A tryptophan in a short helix stood at the centre of the binding site on this target, a bacterial DUF4926 domain-containing protein. The binder was a nanobody. All structures and outcomes here were computed from predictions of the interface, and none was measured.

The target sequence: MSYPKVYADFHNADLKGRLRLNCVGTMEDLSRLHIKLSDGQPLTLYSEELEVDGVVQYSDEESLWVALIDWDAIREVEEAVTYLHA

The starting nanobody: QVQLQESGGGLVQAGGSLRLSCAASGIIVSKKSMAWYRQTPGKQRERIAIILKTGITLYVDSVKGRFTISRDDAKNTMYLQMNSLIPEDTAVYYCNLPESTLRGAESFWGRGTQVTVSS

Predicted complex (target, then binder):
Amino acid sequence: MSYPKVYADFHNADLKGRLRLNCVGTMEDLSRLHIKLSDGQPLTLYSEELEVDGVVQYSDEESLWVALIDWDAIREVEEAVTYLHA
Amino acid sequence: QVQLQESGGGLVQAGGSLRLSCAASGIIVSKKSMAWYRQTPGKQRERIAIILKTGITLYVDSVKGRFTISRDDAKNTMYLQMNSLIPEDTAVYYCNLPESTLRGAESFWGRGTQVTVSS
């Protein structure tokens, strides 16, 4: 089973290491996929050739959505090739 | 008991270079993803670079091409090589072991080292 893939900027992390889901590419993917973010929602976060599974959470501290990830589970995939052949 | 200790900060003229070190104990640096943050007065601390467990490095645009993150497994130390420094790089620099809330791992921080770039 695979989760929906949504762009995230992997250096756009808060002090707790959660990825902020506020990038333009993130918003475009959410709109294109018709995703409304909710607490506990699983997503696959990607950027270029990198990918990691995460869990959506609302950050009250910054009033924005974040994804909790395992920084040691980030994997390389062939994302750039996929975009070129799509 | 994870401990992170930064060193190598100081006063440098614009255009100069510094190398920051983060000596670690209680973890093996090559088996973890680790990051550098910086904080200027009146602003929130921001991540500027991360080296992933796999060795892949990521940088924010403002430092890309000028800063290089690396590690030395024999010394259990992470580095930040900072070249072509500008006054806007003046900040306290922190090394960080990111928290993984999915596995309950704690986030750890060093005490910080001051970098001051004079024009």
């Amino acid at each position: 089973m695979s989760y929906p893939k949504v762009y995230a900027d992997f250096h756009n992390a808060d002090l707790k290491g959660r990825l902020r889901l506020n990038c333009v590419g993130t918003m475009e993917d959410l709109s294109r996929l018709h995703i409304k973010l909710s607490d506990g929602q699983p997503l696959t976060l990607y950027s270029e050739e990198l990918e990691v599974d995460g869990v959506v959470q609302y950050s009250d501290e910054e009033s924005l959505w974040v994804a909790l990830i395992d920084w040691d589970a980030i994997r390389e995939v062939e994302e750039a090739v996929t975009y070129l052949h799509a | 008991q994870v401990q992170l200790q930064e060193s190598g900060g100081g006063l440098v003229q614009a255009g100069g270079s510094l190398r920051l070190s983060c000596a670690a104990s209680g973890i093996i640096v090559s088996k973890k993803s680790m990051a550098w943050y910086r904080q200027t007065p009146g602003k929130q601390r921001e991540r500027i670079a991360i080296i992933l467990k796999t060795g892949i490095t990521l940088y924010v645009d403002s430092v890309k091409g000028r800063f290089t993150i690396s590690r030395d497994d024999a010394k259990n130390t992470m580095y930040l090589q900072m070249n072509s420094l500008i006054p806007e790089d003046t900040a306290v620099y922190y090394c960080n072991l990111p928290e993984s809330t999915l596995r309950g791992a704690e986030s750890f921080w060093g005490r910080g080292t001051q970098v001051t770039v004079s024009s």

That tryptophan was W71, with each chain numbered sequentially rather than by antibody convention. Acidic D70 and D72 flanked it, and the nanobody surrounded it with S33, R47, I50 and P98. Each trial mutated the template, meaning the best nanobody so far.

## Trial 1: CDR1

K to N at position 31 and S to D at position 33 ranked far lower than the start. No reliable complex was predicted. S33 had hydrogen-bonded to target W71 and D72, and an aspartate there may have repelled D72.

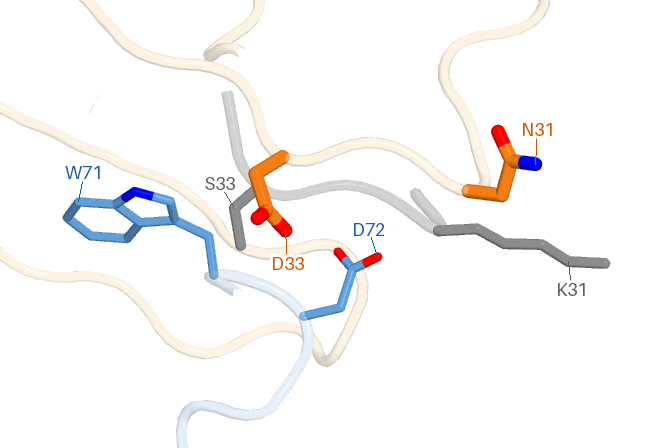
S to D at 33 and K to N at 31 (old side chains gray, new orange), with target W71 and D72 in blue. Dashes in these pictures mark polar contacts in a single prediction; the text counts only contacts that most of the models share.

## Trial 2: CDR2

I to R at position 56 and Y to I at position 59 ranked higher, becoming the template. I56 had rested against target L50 and E76. Arginine kept the L50 contact and formed salt bridges with target E49 and E76, the likely source of the gain. Position 59 retained its backbone hydrogen bond to target H11.

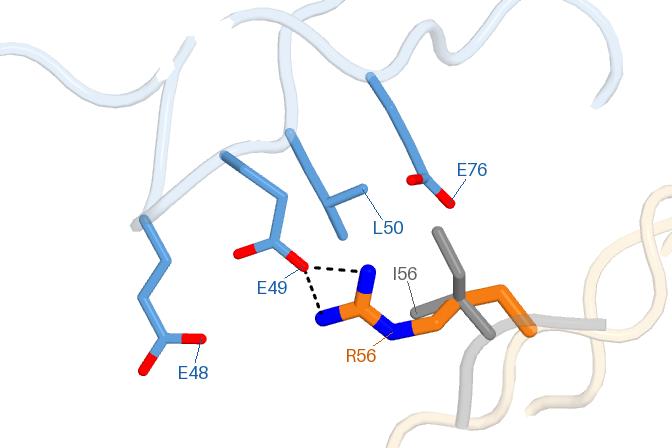
I to R at 56, with target E49, L50 and E76.

## Trial 3: Positions 33 and 53

With S to Q at position 33 and K to H at position 53, the design ranked far lower. Both original residues had hydrogen-bonded to target D72, and the mutant could not be placed with confidence.

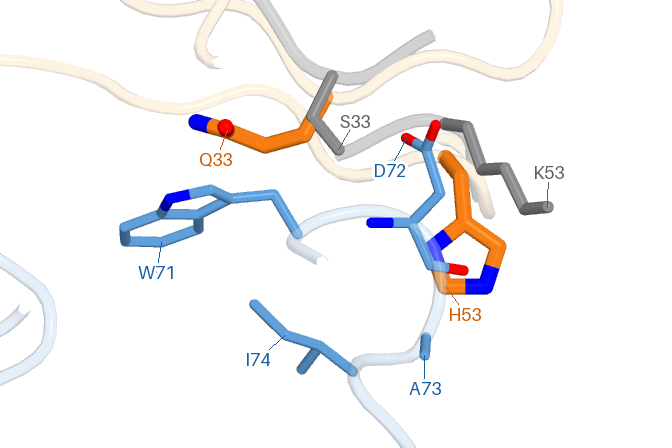
K to H at 53 and S to Q at 33, with target W71 and D72.

## Trial 4: Positions 52 and 100

L to V at position 52 plus S to N at position 100 ranked far lower. Valine still reached target I74, but N100 in CDR3 gave up serine's contact with target D72. Nanobody S33 also lost a hydrogen bond to D72, suggesting a disturbed fit around the helix.

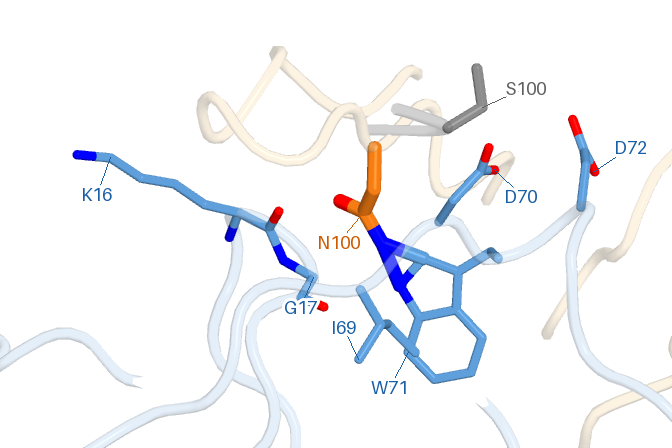
S to N at 100, with target D70, W71 and D72.

## Trial 5: Positions 31 and 107

Changing K to H at position 31 and S to D at position 107 lowered the rank. Position 31 remained peripheral. Aspartate lost serine's hydrogen bond to the backbone of target L15, perhaps because its side chain cannot donate one.

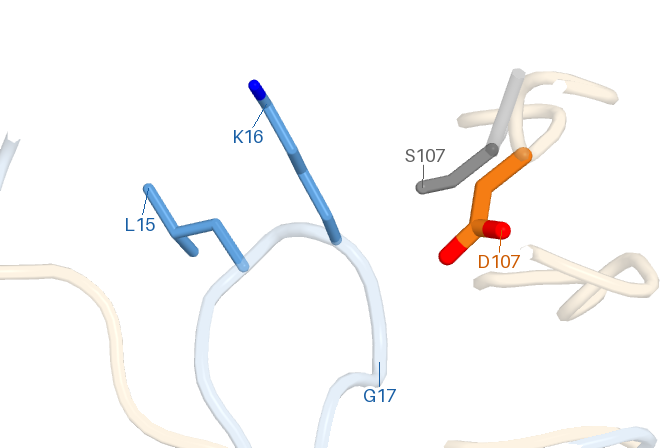
S to D at 107, with target L15, K16 and G17.

## Trial 6: CDR3

T to N at position 101 and S to E at position 107 ranked about level with the template, which stayed. Position 101 only grazed the target either way. Glutamate also lost the bond to target L15, so that loss alone probably did not explain the previous trial.

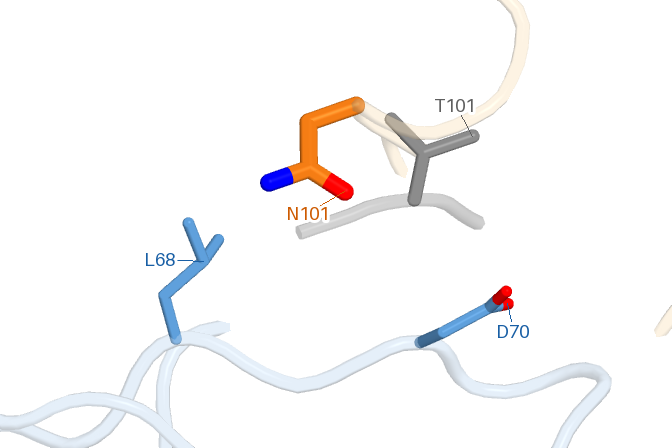
T to N at 101, with target L68 and D70.

## Trial 7: Positions 33 and 100

S to P at position 33 with S to R at position 100 ranked far lower. Arginine touched target D72 as serine had. Proline, lacking both a hydroxyl and a backbone NH, lay against target W71 and D72 without any of serine's hydrogen bonds.

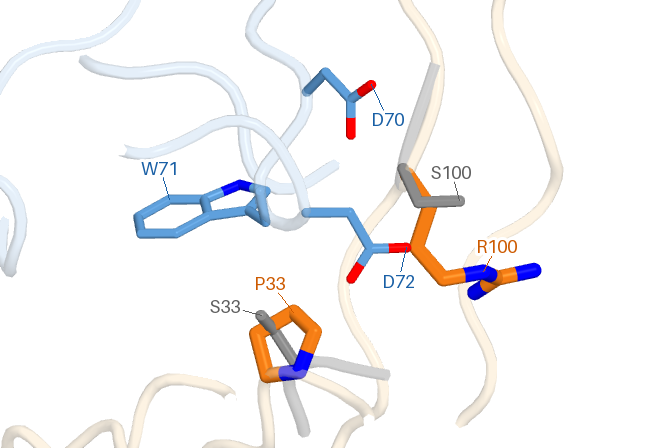
S to P at 33 and S to R at 100, with target W71 and D72.

## Trial 8: Positions 33 and 52

A far lower rank followed S to Y at position 33 and L to A at position 52. No dependable pose emerged. Tyrosine may have crowded target W71, while alanine was probably too short to reach target I74 as leucine had.

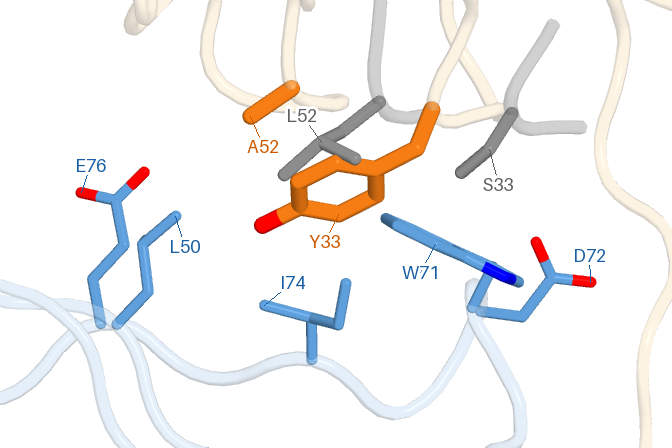
S to Y at 33 and L to A at 52, with target W71, D72 and I74.

## Trial 9: Positions 33 and 59

S to H at position 33 and I to H at position 59 ranked far lower. H33 kept the hydrogen bond to target W71's backbone but lost those to D72. H59 no longer bonded to target H11, so either mutation could have contributed.

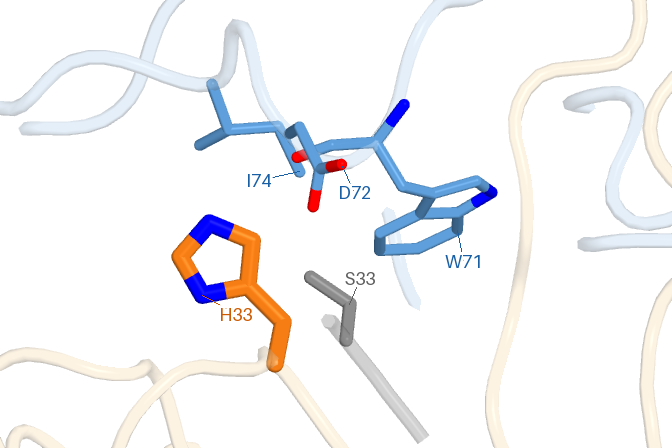
S to H at 33, with target W71, D72 and I74.

## Trial 10: Positions 33 and 98

Combining S to K at position 33 with P to L at position 98 sent the rank far lower. The prediction gave no trustworthy complex. Both original residues had sat against target W71, where larger ones may not have fitted.

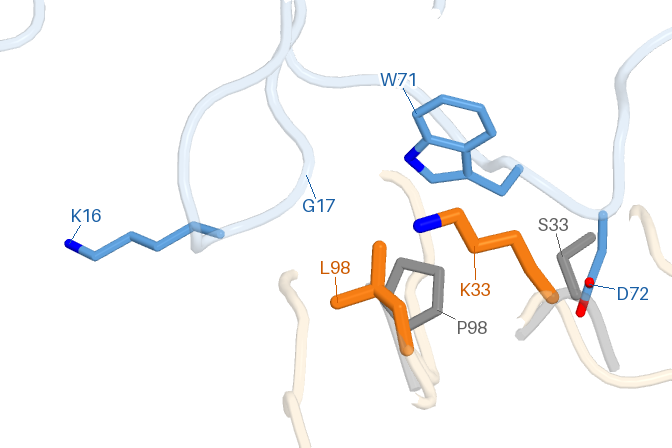
S to K at 33 and P to L at 98, with target W71 and D72.

## Trial 11: Positions 53 and 104

K to R at position 53 and G to S at position 104 ranked higher, and both were carried forward. Like lysine, arginine touched target D72 and bonded to its backbone, keeping a positive charge beside an acid. Position 104 still only brushed target L68. The contacts did not explain the gain.

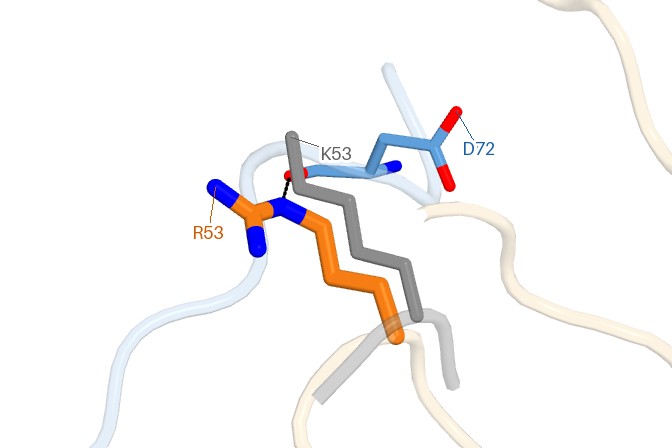
K to R at 53, with target D72.

## Trial 12: Positions 98 and 107

P to L at position 98 and S to Q at position 107 ranked far lower. Leucine still met target W71, and glutamine gained a hydrogen bond to target K16's backbone. However, nanobody Y37, S100 and A105 lost contacts along that same target loop, hinting that CDR3 had shifted.

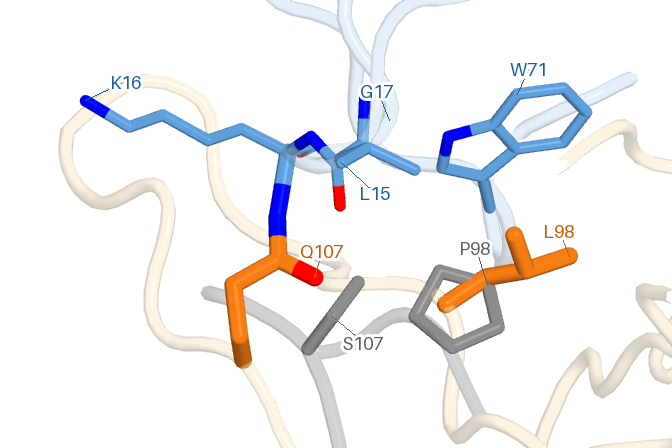
S to Q at 107 and P to L at 98, with target K16 and W71.

## Trial 13: Positions 29 and 98

The design with V to I at position 29 and P to L at position 98 ranked far lower. Position 29 had no consistent target contact, making leucine the likelier cause. Hydrogen bonds to target D14 and K16 disappeared again. Proline's rigid ring may have held CDR3 in shape.

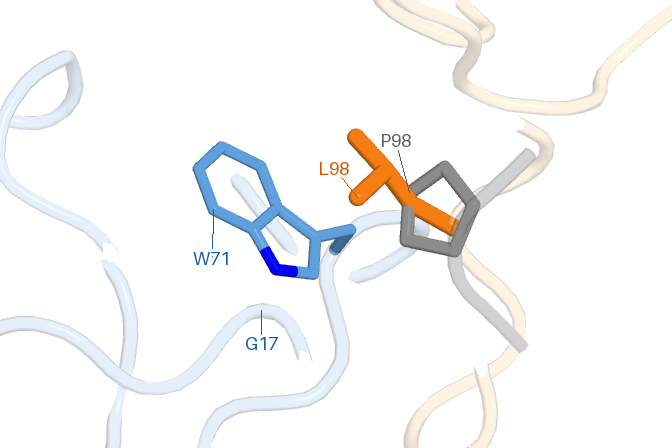
P to L at 98, with target G17 and W71.

## Trial 14: Positions 32 and 33

K to H at position 32 and S to Y at position 33 ranked far lower, leaving the pose uncertain. K32 had formed a salt bridge with target D72, which a mostly neutral histidine would struggle to replace, and tyrosine again added bulk beside target W71.

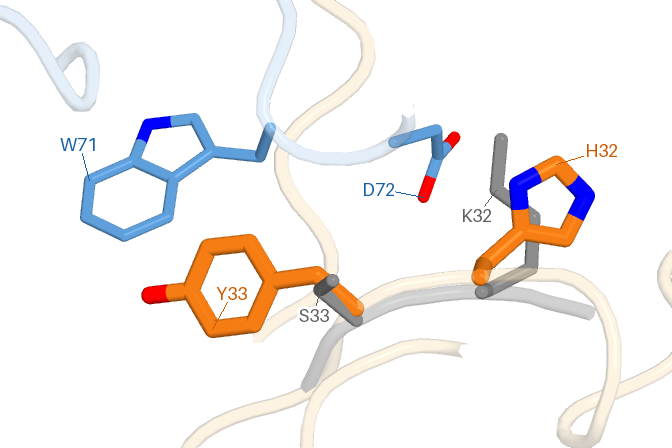
S to Y at 33 and K to H at 32, with target W71 and D72.

## Trial 15: Positions 99 and 107

E to A at position 99 and S to Q at position 107 ranked higher, giving a new template. Alanine removed a negative charge near target D72, and its backbone hydrogen-bonded to that of target W71. Where serine had only skimmed the surface, glutamine bonded to target L15's backbone and leaned on K16. Either mutation may have helped. The gain came despite losing the two hydrogen bonds also lost in trial 13.

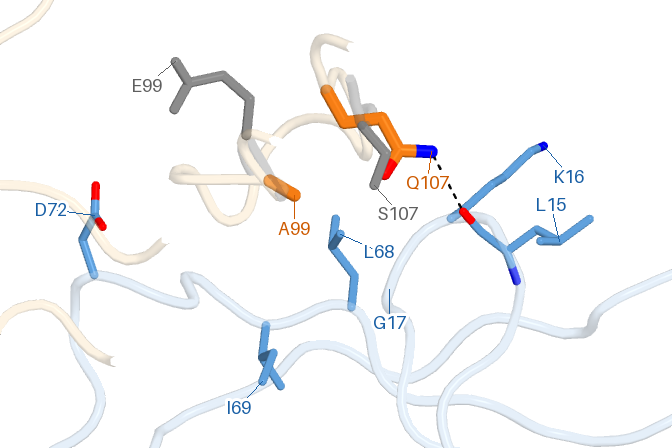
S to Q at 107 and E to A at 99, with target L15, K16 and D72.

## Trial 16: Positions 99 and 100

After A to G at position 99 and S to D at position 100, the design ranked far lower. Glycine kept the backbone bond to target W71 but may have loosened the loop. Aspartate pressed against target D70, where the like charges probably repelled.

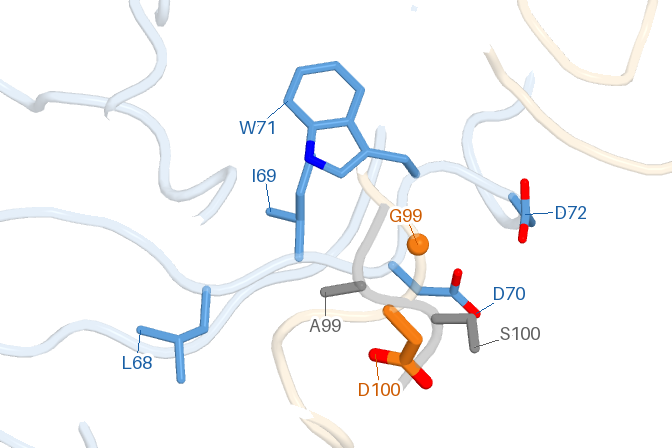
A to G at 99 and S to D at 100, with target D70 and W71.

## Trial 17: Positions 33 and 52

S to F at position 33 and L to V at position 52 ranked far lower. Valine preserved the contact with target I74. Phenylalanine touched target W71 but lost serine's hydrogen bond to it, and nanobody R53 and A99 lost their bonds to the helix, as though the ring had wedged the surfaces apart.

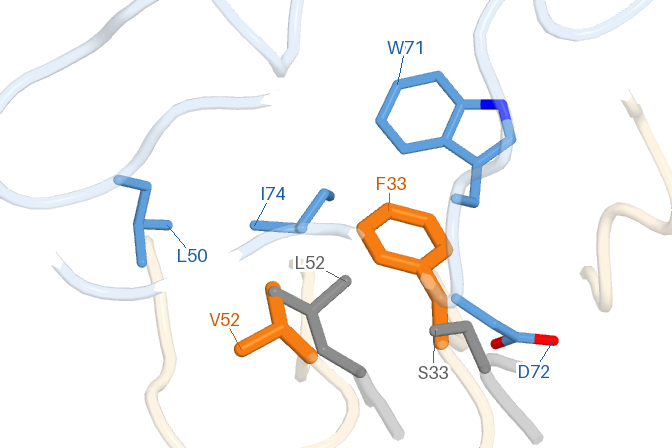
S to F at 33 and L to V at 52, with target W71, D72 and I74.

## Trial 18: Positions 50 and 59

Pairing I to E at position 50 with I to Y at position 59 gave a far lower rank. Both new residues hydrogen-bonded to target H11, but position 50 lost its contact with target W71. Since tyrosine merely restored the starting residue, the likelier cost was trading a hydrophobic neighbour of W71 for a charge.

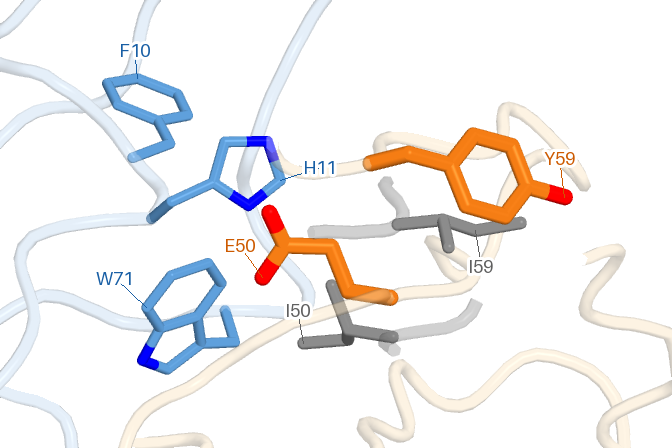
I to E at 50 and I to Y at 59, with target F10, H11 and W71.

## What this target wants

The best design came from trial 15 and ranked far higher than the start, with a confidently predicted interface. It carried the new residues R53, R56, I59, A99, S104 and Q107.

Its sequence: QVQLQESGGGLVQAGGSLRLSCAASGIIVSKKSMAWYRQTPGKQRERIAIILRTGRTLIVDSVKGRFTISRDDAKNTMYLQMNSLIPEDTAVYYCNLPASTLRSAEQFWGRGTQVTVSS

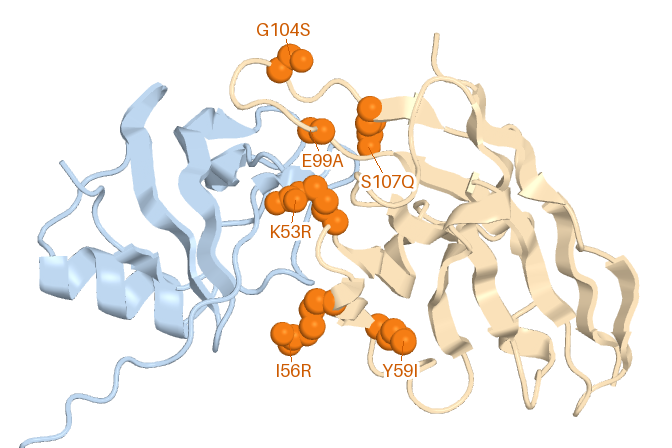
The final complex, with the target pale blue, the nanobody pale orange and side chains changed from the start as orange spheres.

The predictions favored a close fit around target W71 and D72: a small, hydrogen-bonding serine at nanobody position 33, hydrophobic I50, rigid P98 and uncharged A99. Every design that replaced S33 or P98 ranked far lower, although each included a second mutation.

Around that core, they favored positive side chains facing acids, with K32 and R53 at target D72 and R56 at target E49. Nanobody leucines 52, 58 and 102 covered hydrophobic patches, while polar Q107 reached target L15's backbone.

They disfavored bulk at position 33, acids facing target D70 or D72, and a charge at position 50. New hydrogen bonds at the rim did not rescue designs that disturbed the fit around the tryptophan.